# A minibinder interface on a predicted nucleotidyltransferase from Bacillales

Target sequence: MLSNDIKEQLIEKLKQQVNPDFIILFGSFAKGTVHEESDVDLAYFSDKQLSSYDQFILAGELALICGREVDVVNIREIDTVFTMQIFEQGTPIYIQDEGEYIRQRMKAYSMYATLNEQRAPILEAIKKRGSVFDE

Starting minibinder: SRRMVVKKVAYRLLAAAKALGGLQERMRPPMELLAEKLQEQIDEYPDDEELIDYYNQAKELLAQ

This is the structural model for those sequences.
């Protein structure tokens, strides 16, 4: 598992680079299914958008801190399904703005519910097609 | 392992610096962190020539 010292160093690096409203640890480390080669998966929410190059550098710095590969994403830049997975399986490790955390969590569930409503007719049509040849 | 992670990061950051024709100022703090972590790994694995080579490359860039 991540030590409290390592977590604090990861949080401080992210605060310096992107001043996030909150940070969520997800994936194997949040689920407790860590093995020797497990990556550290971090999500943050920030108005500061890093270039792909700066994101690459940040991931490298975080990896140096914890001695593991790190996947780091800004929640503002990912799709609804991935966002929902992060809130569903993740654990917040830093919250600067609790109101924003609650709003973004509620938004993720709402958008996911709306997406499922939009996909339902398509998925039902596929089901009917796959199960029946109506003449 | 930590040693392999530090080597992978070294490869990536050094490759980025080469592609850009040298060490950009915004890469200076991450390169300093890399040199620090490489030194820690060299202290534990003093015969690992690859660690030493990455360390020398990082220090050379930082000296510019």
């Amino acid at each position: 598992m991540l030590s409290n010292d390592i977590k604090e160093q990861l949080i401080e690096k992210l605060k310096q680079q992107v001043n996030p409203d909150f940070i969520i640890l997800f994936g194997s480390f949040a689920k407790g299914t860590v093995h020797e080669e497990s990556d550290v998966d971090l999500a943050y929410f920030s108005d500061k958008q890093l270039s792909s190059y700066d994101q690459f550098i940040l991931a490298g710095e975080l990896a140096l801190i914890c001695g593991r590969e790190v996947d780091v994403v800004n929640i503002r830049e990912i799709d609804t399904v991935f966002t929902m997975q992060i809130f569903e399986q993740g654990t917040p490790i830093y919250i600067q703005d609790e109101g924003e955390y609650i709003r973004q969590r509620m938004k993720a569930y709402s958008m996911y519910a709306t997406l499922n409503e939009q996909r339902a007719p398509i998925l039902e049509a596929i089901k009917k097609r796959g199960s029946v040849f109506d003449e | 392992s930590r040693r392999m992670v530090v080597k992978k990061v070294a490869y990536r950051l050094l490759a980025a610096a080469k592609a850009l024709g040298g060490l950009q100022e915004r890469m200076r703090p991450p390169m300093e962190l890399l040199a620090e972590k490489l030194q820690e790994q060299i202290d534990e694995y003093p015969d690992d020539e690859e660690l030493i080579d990455y360390y020398n490359q990082a220090k050379e860039l930082l000296a510019q």

All structures and binding outcomes described here were predicted by computer rather than measured.

## Contacts along helices 1 and 2

Step 1. When V6->M + Q24->F + K37->L was introduced into the starting design, the first reference, predicted binding declined sharply. Binder V6 and K37 had both rested against target L64, while Q24, in a loop, had grazed target Y53. The variant could not be placed reliably, so its new contacts were unknown and no single change could be blamed.

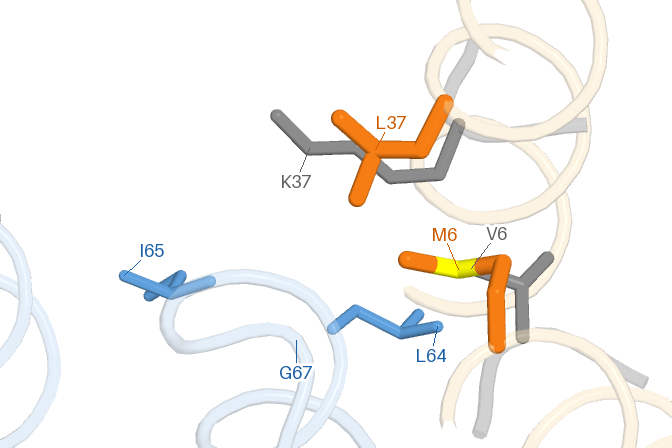
K37->L and V6->M beside target L64, I65 and G67, with old side chains in gray, new ones in orange and target residues in blue. In every panel, a dashed line is a polar contact in that particular model; only those that persist from model to model count as bonds in the text.

Step 2. Predicted affinity for the K8->R + L13->M + P30->N variant went far down. Binder P30 had lain against target I57 and E61, whereas K8 and L13 had only brushed target E69 and F56, respectively. A polar asparagine may have suited that surface less than the proline ring, but no dependable pose emerged to support this.

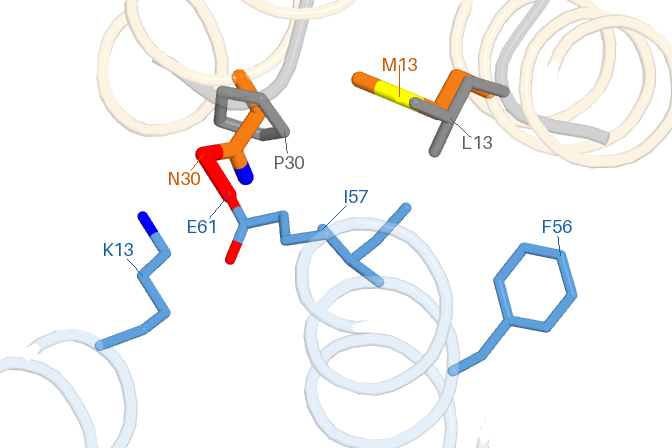
P30->N and L13->M with target K13, F56, I57 and E61.

Step 3. With K8->Y, the modelled association seemed to deteriorate greatly. The tyrosine settled against target E69, which the lysine had hardly reached, and binder R12 lost its salt bridge to that glutamate. The ring probably disturbed a charge pair that it could not replace.

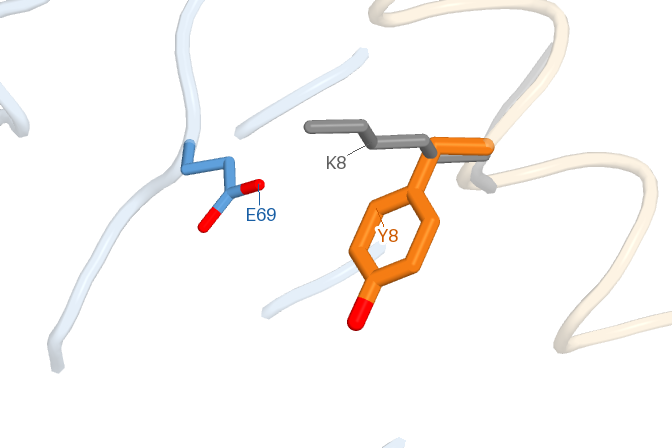
K8->Y beside target E69.

Step 4. With the reference as the baseline, R2->G + A16->G + L34->F lowered predicted affinity steeply. The original side chains had met target G67, F56 and L64, respectively. Glycine removes packing surface and tends to loosen helices, while phenylalanine needs more room than leucine. Either effect could have contributed, although the variant's position remained uncertain.

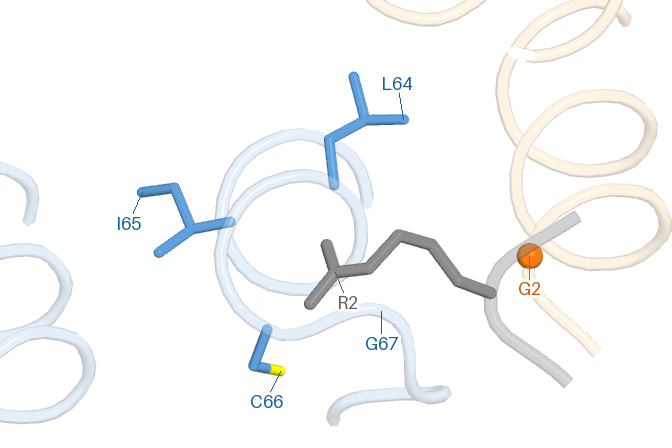
R2->G with target L64, I65, C66 and G67.

Step 5. With R2->S + L34->N + K37->V, the binder was predicted to rank far below the reference. Binder R2 had contacted target G67, and L34 and K37 had leaned on target L64. No reliable complex emerged. Putting a polar asparagine beside the target's leucine was one plausible cost.

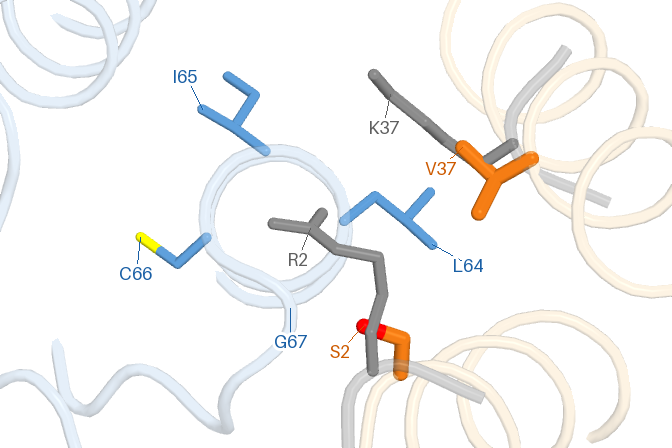
R2->S and K37->V with target L64, I65, C66 and G67.

Step 6. The main result of S1->L + R12->E + L20->F was a much weaker predicted interaction. Binder S1 had skimmed target G67, L20 had met target Y53, and R12 had lain on target F56 while pairing with E69. Charge reversal beside that glutamate was a likely liability, but the variant had no trustworthy pose. The starting design remained the reference.

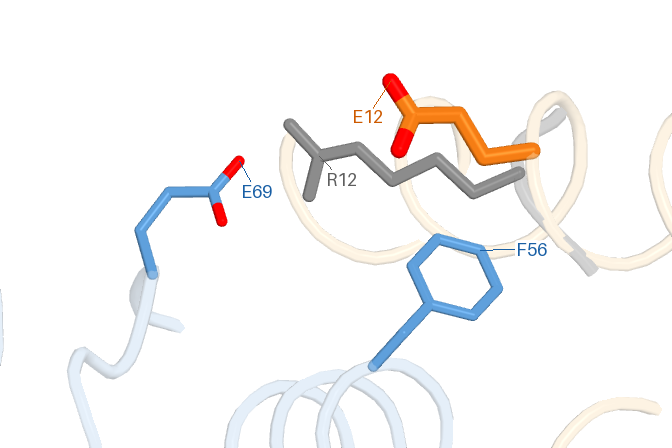
R12->E near target F56 and E69, with the variant laid onto the earlier design's pose.

## The face toward target Y53, F56 and I57

Step 7. When Q24->E was introduced, predicted binding improved, and the variant became the reference. Glutamine and glutamate alike only grazed target Y53 from the binder's loop, so the contacts did not explain the gain.

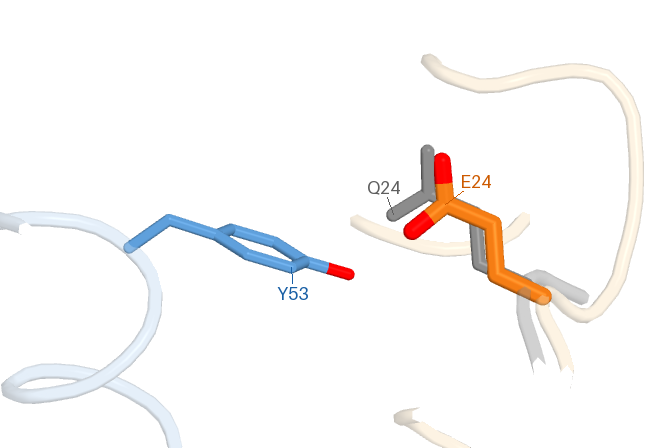
Q24->E beside target Y53.

Step 8. Predicted affinity for the R2->P + L13->W + M27->L variant went up, and all three changes were carried forward alongside E24. In the preceding reference, binder L13 had rested on target F56 alone, whereas W13 spread across target F56, I57, G60, E61 and L64. Because G60 has no side chain, it plausibly left room on the target helix for the broad indole ring.

Binder P2 stayed against target G67 but lacked the arginine's hydrogen bond to the backbone of target C66. Binder L27 retained the methionine's contacts with target Y53 and I57, and A16 lost its contact with target F56. The tryptophan offered an attractive explanation, but its contribution was not isolated.

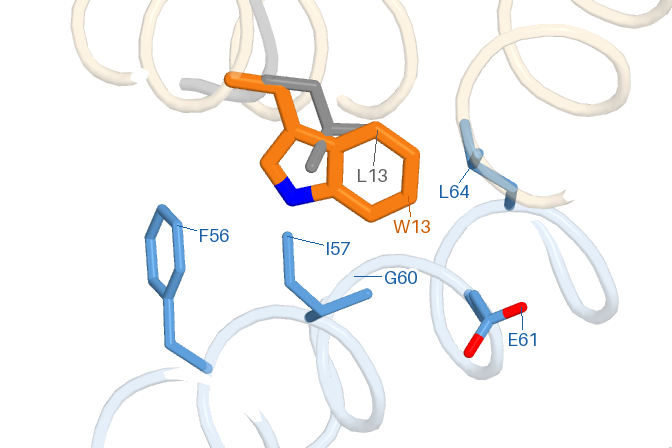
L13->W with target F56, I57, G60, E61 and L64.

Step 9. With R26->Q + P29->D + Y45->F, the computed association seemed to hold, and the reference was kept. Binder position 26 exchanged a salt bridge to target D54 for packing against target Y53, while positions 29 and 45 made no lasting contact before or after. Binder A16 regained target F56, and L27 lost target Y53. The D54 bridge thus appeared replaceable in this combination.

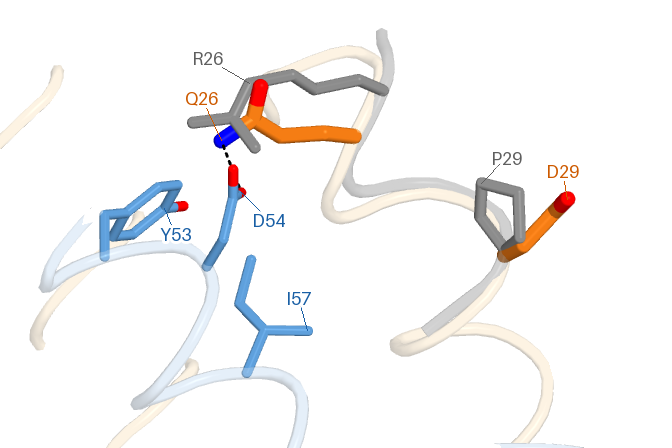
R26->Q and P29->D with target Y53, D54 and I57.

Step 10. Relative to the reference, W13->M + R26->K + L33->H lowered predicted affinity. Of the patch that the tryptophan had covered, binder M13 reached only target G60. Binder K26 preserved the bridge to target D54 and also met Y53, while H33 kept the packing on target E61 and L64 and added a hydrogen bond to E61. Elsewhere, binder P2, V6 and L27 parted from target G67, L64 and Y53, respectively. The lost packing probably outweighed the new contacts.

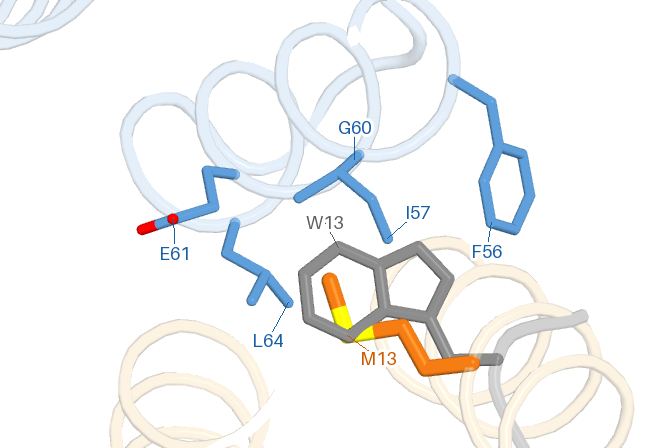
W13->M with target F56, I57, G60, E61 and L64.

## Around target L64 and E69

Step 11. With S1->M + R12->K + K37->E, the design was expected to rank far below the reference. Binder K12 still lay on target F56 but formed no bridge to E69, and the new glutamate at position 37 scarcely reached target L64. Binder M1 settled on target L64 and G67, where serine had made only glancing contact with target E37 and G67.

Binder V6 and W13 also lost target L64, and L33 lost target E61, although K8 and A16 gained contact with target E69 and Y53, respectively. Both the missing bridge and the rearrangement around L64 may have mattered.

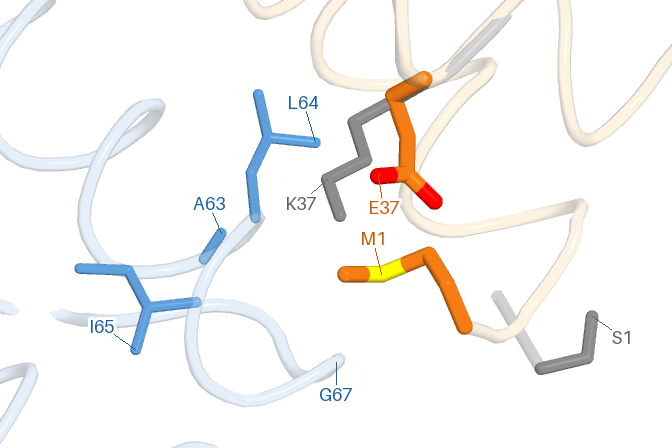
S1->M and K37->E near target A63, L64, I65 and G67, with the old binder laid onto the new pose.

Step 12. The essential point about K37->W was that it greatly weakened the predicted interaction. The lysine had rested against target L64, presumably through its slender hydrocarbon stem, whereas the tryptophan variant could not be positioned with confidence. A rigid, bulky ring may have been too large for this site.

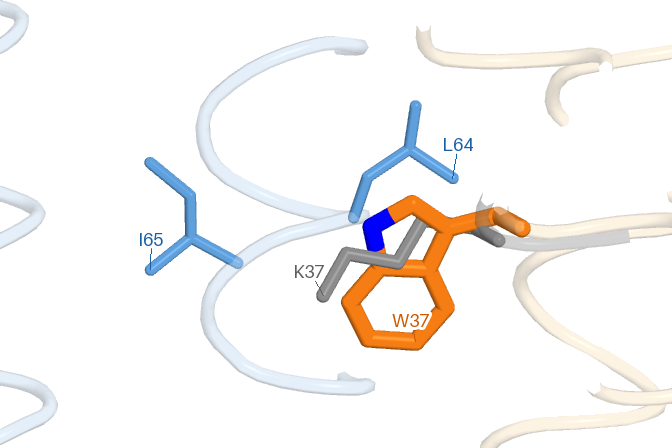
K37->W beside target L64 and I65.

Step 13. When R12->K + L20->Y + L34->F entered the reference, predicted binding fell sharply. Binder R12 had engaged target F56 and E69, L20 had brushed target Y53, and L34 had pressed on target L64. No dependable pose remained. Both R12->K and L34->F had appeared in earlier unfavorable combinations, but neither was tested alone.

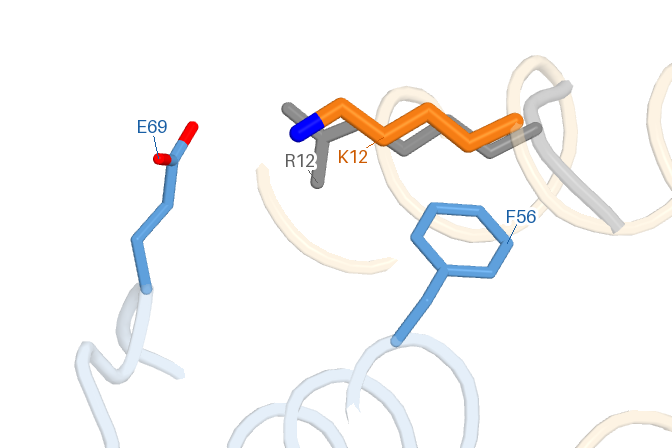
R12->K with target F56 and E69.

Step 14. Predicted affinity for the R12->E variant dropped steeply. The glutamate still touched target F56, but the salt bridge to target E69 was gone. Binder K8 now lay against that residue, and P2 lost target G67. This single change isolated the importance of R12, most likely because an attraction to E69 had become a repulsion.

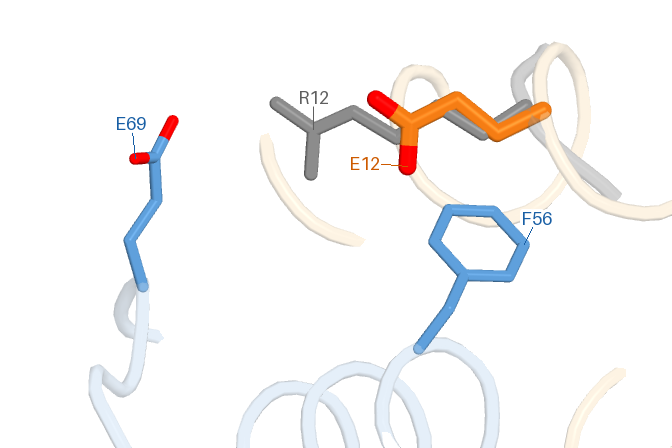
R12->E with target F56 and E69.

Step 15. With K8->R, the modelled association seemed about the same, and the change was not retained. The arginine formed a salt bridge to target E69, which the lysine had only skimmed. With binder R12 already paired there, another positive partner may have had little to add.

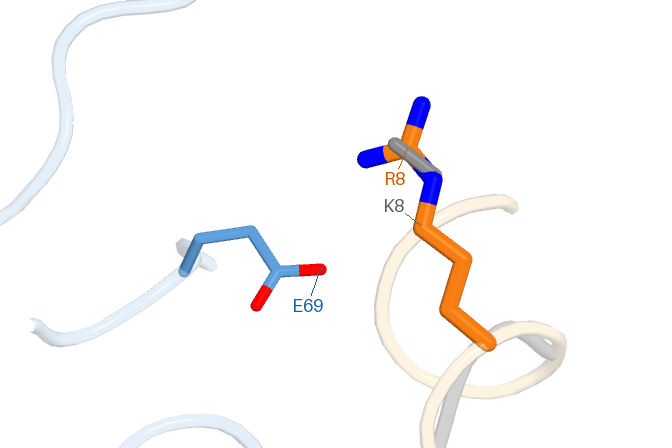
K8->R beside target E69.

## Along the target helix from Y53 to L64

Step 16. Against the reference, V9->I + L20->F + L27->D kept predicted affinity near baseline and was not carried forward. Binder I9 added target A63 to the valine's contacts with G60 and L64. Binder F20 lay against target Y53, which the leucine had merely grazed, and binder R26 also gained contact there. Binder D27 stayed on target Y53 and hydrogen-bonded to it, but lost target I57. The gains and losses may have cancelled.

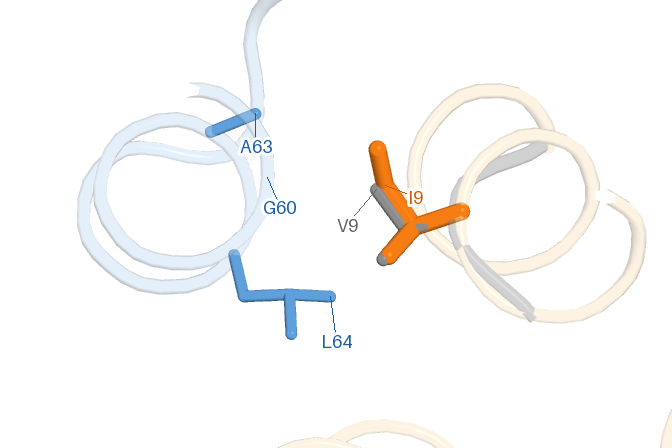
V9->I with target G60, A63 and L64.

## The whole interface

The best design came from step 8. It carried R2->P + L13->W + Q24->E + M27->L, had a confidently modelled interface, and was predicted to bind far better than the starting design.

Final sequence: SPRMVVKKVAYRWLAAAKALGGLEERLRPPMELLAEKLQEQIDEYPDDEELIDYYNQAKELLAQ

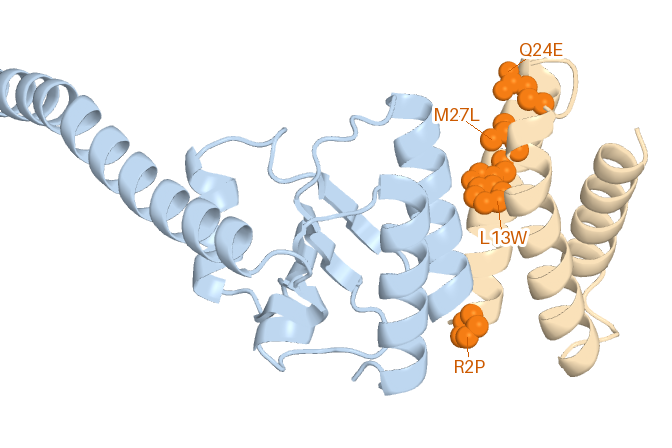
The whole final complex, with the target in pale blue, the binder in pale orange and side chains that differ from the start as orange spheres.

The predictions favored largely nonpolar coverage of the target helix, with a charge pair beside it. On binder helix 1, this meant arginine at position 12 to reach target E69 and a broad aromatic at position 13 over target G60, although tryptophan was only assessed alongside other changes. Compact binder residues P2, V5, V6 and V9 covered target G60, A63, L64, G67 and R68.

On helix 2, binder L27 and P30 covered target Y53, I57 and E61, while L33, L34 and K37 gathered around target L64. The bridge from binder R26 to target D54 seemed less critical. Glutamate was favored over glutamine at loop position 24, for no evident structural reason.

The predictions argued most directly against an acid at binder position 12, tyrosine at 8 and tryptophan at 37. Every combination that replaced R12, L34 or K37 also fared much worse. Extra salt bridges or hydrogen bonds did not reliably improve predicted binding, so the favored course was to preserve the pairing of binder R12 with target E69 and the packing around target G60 and L64.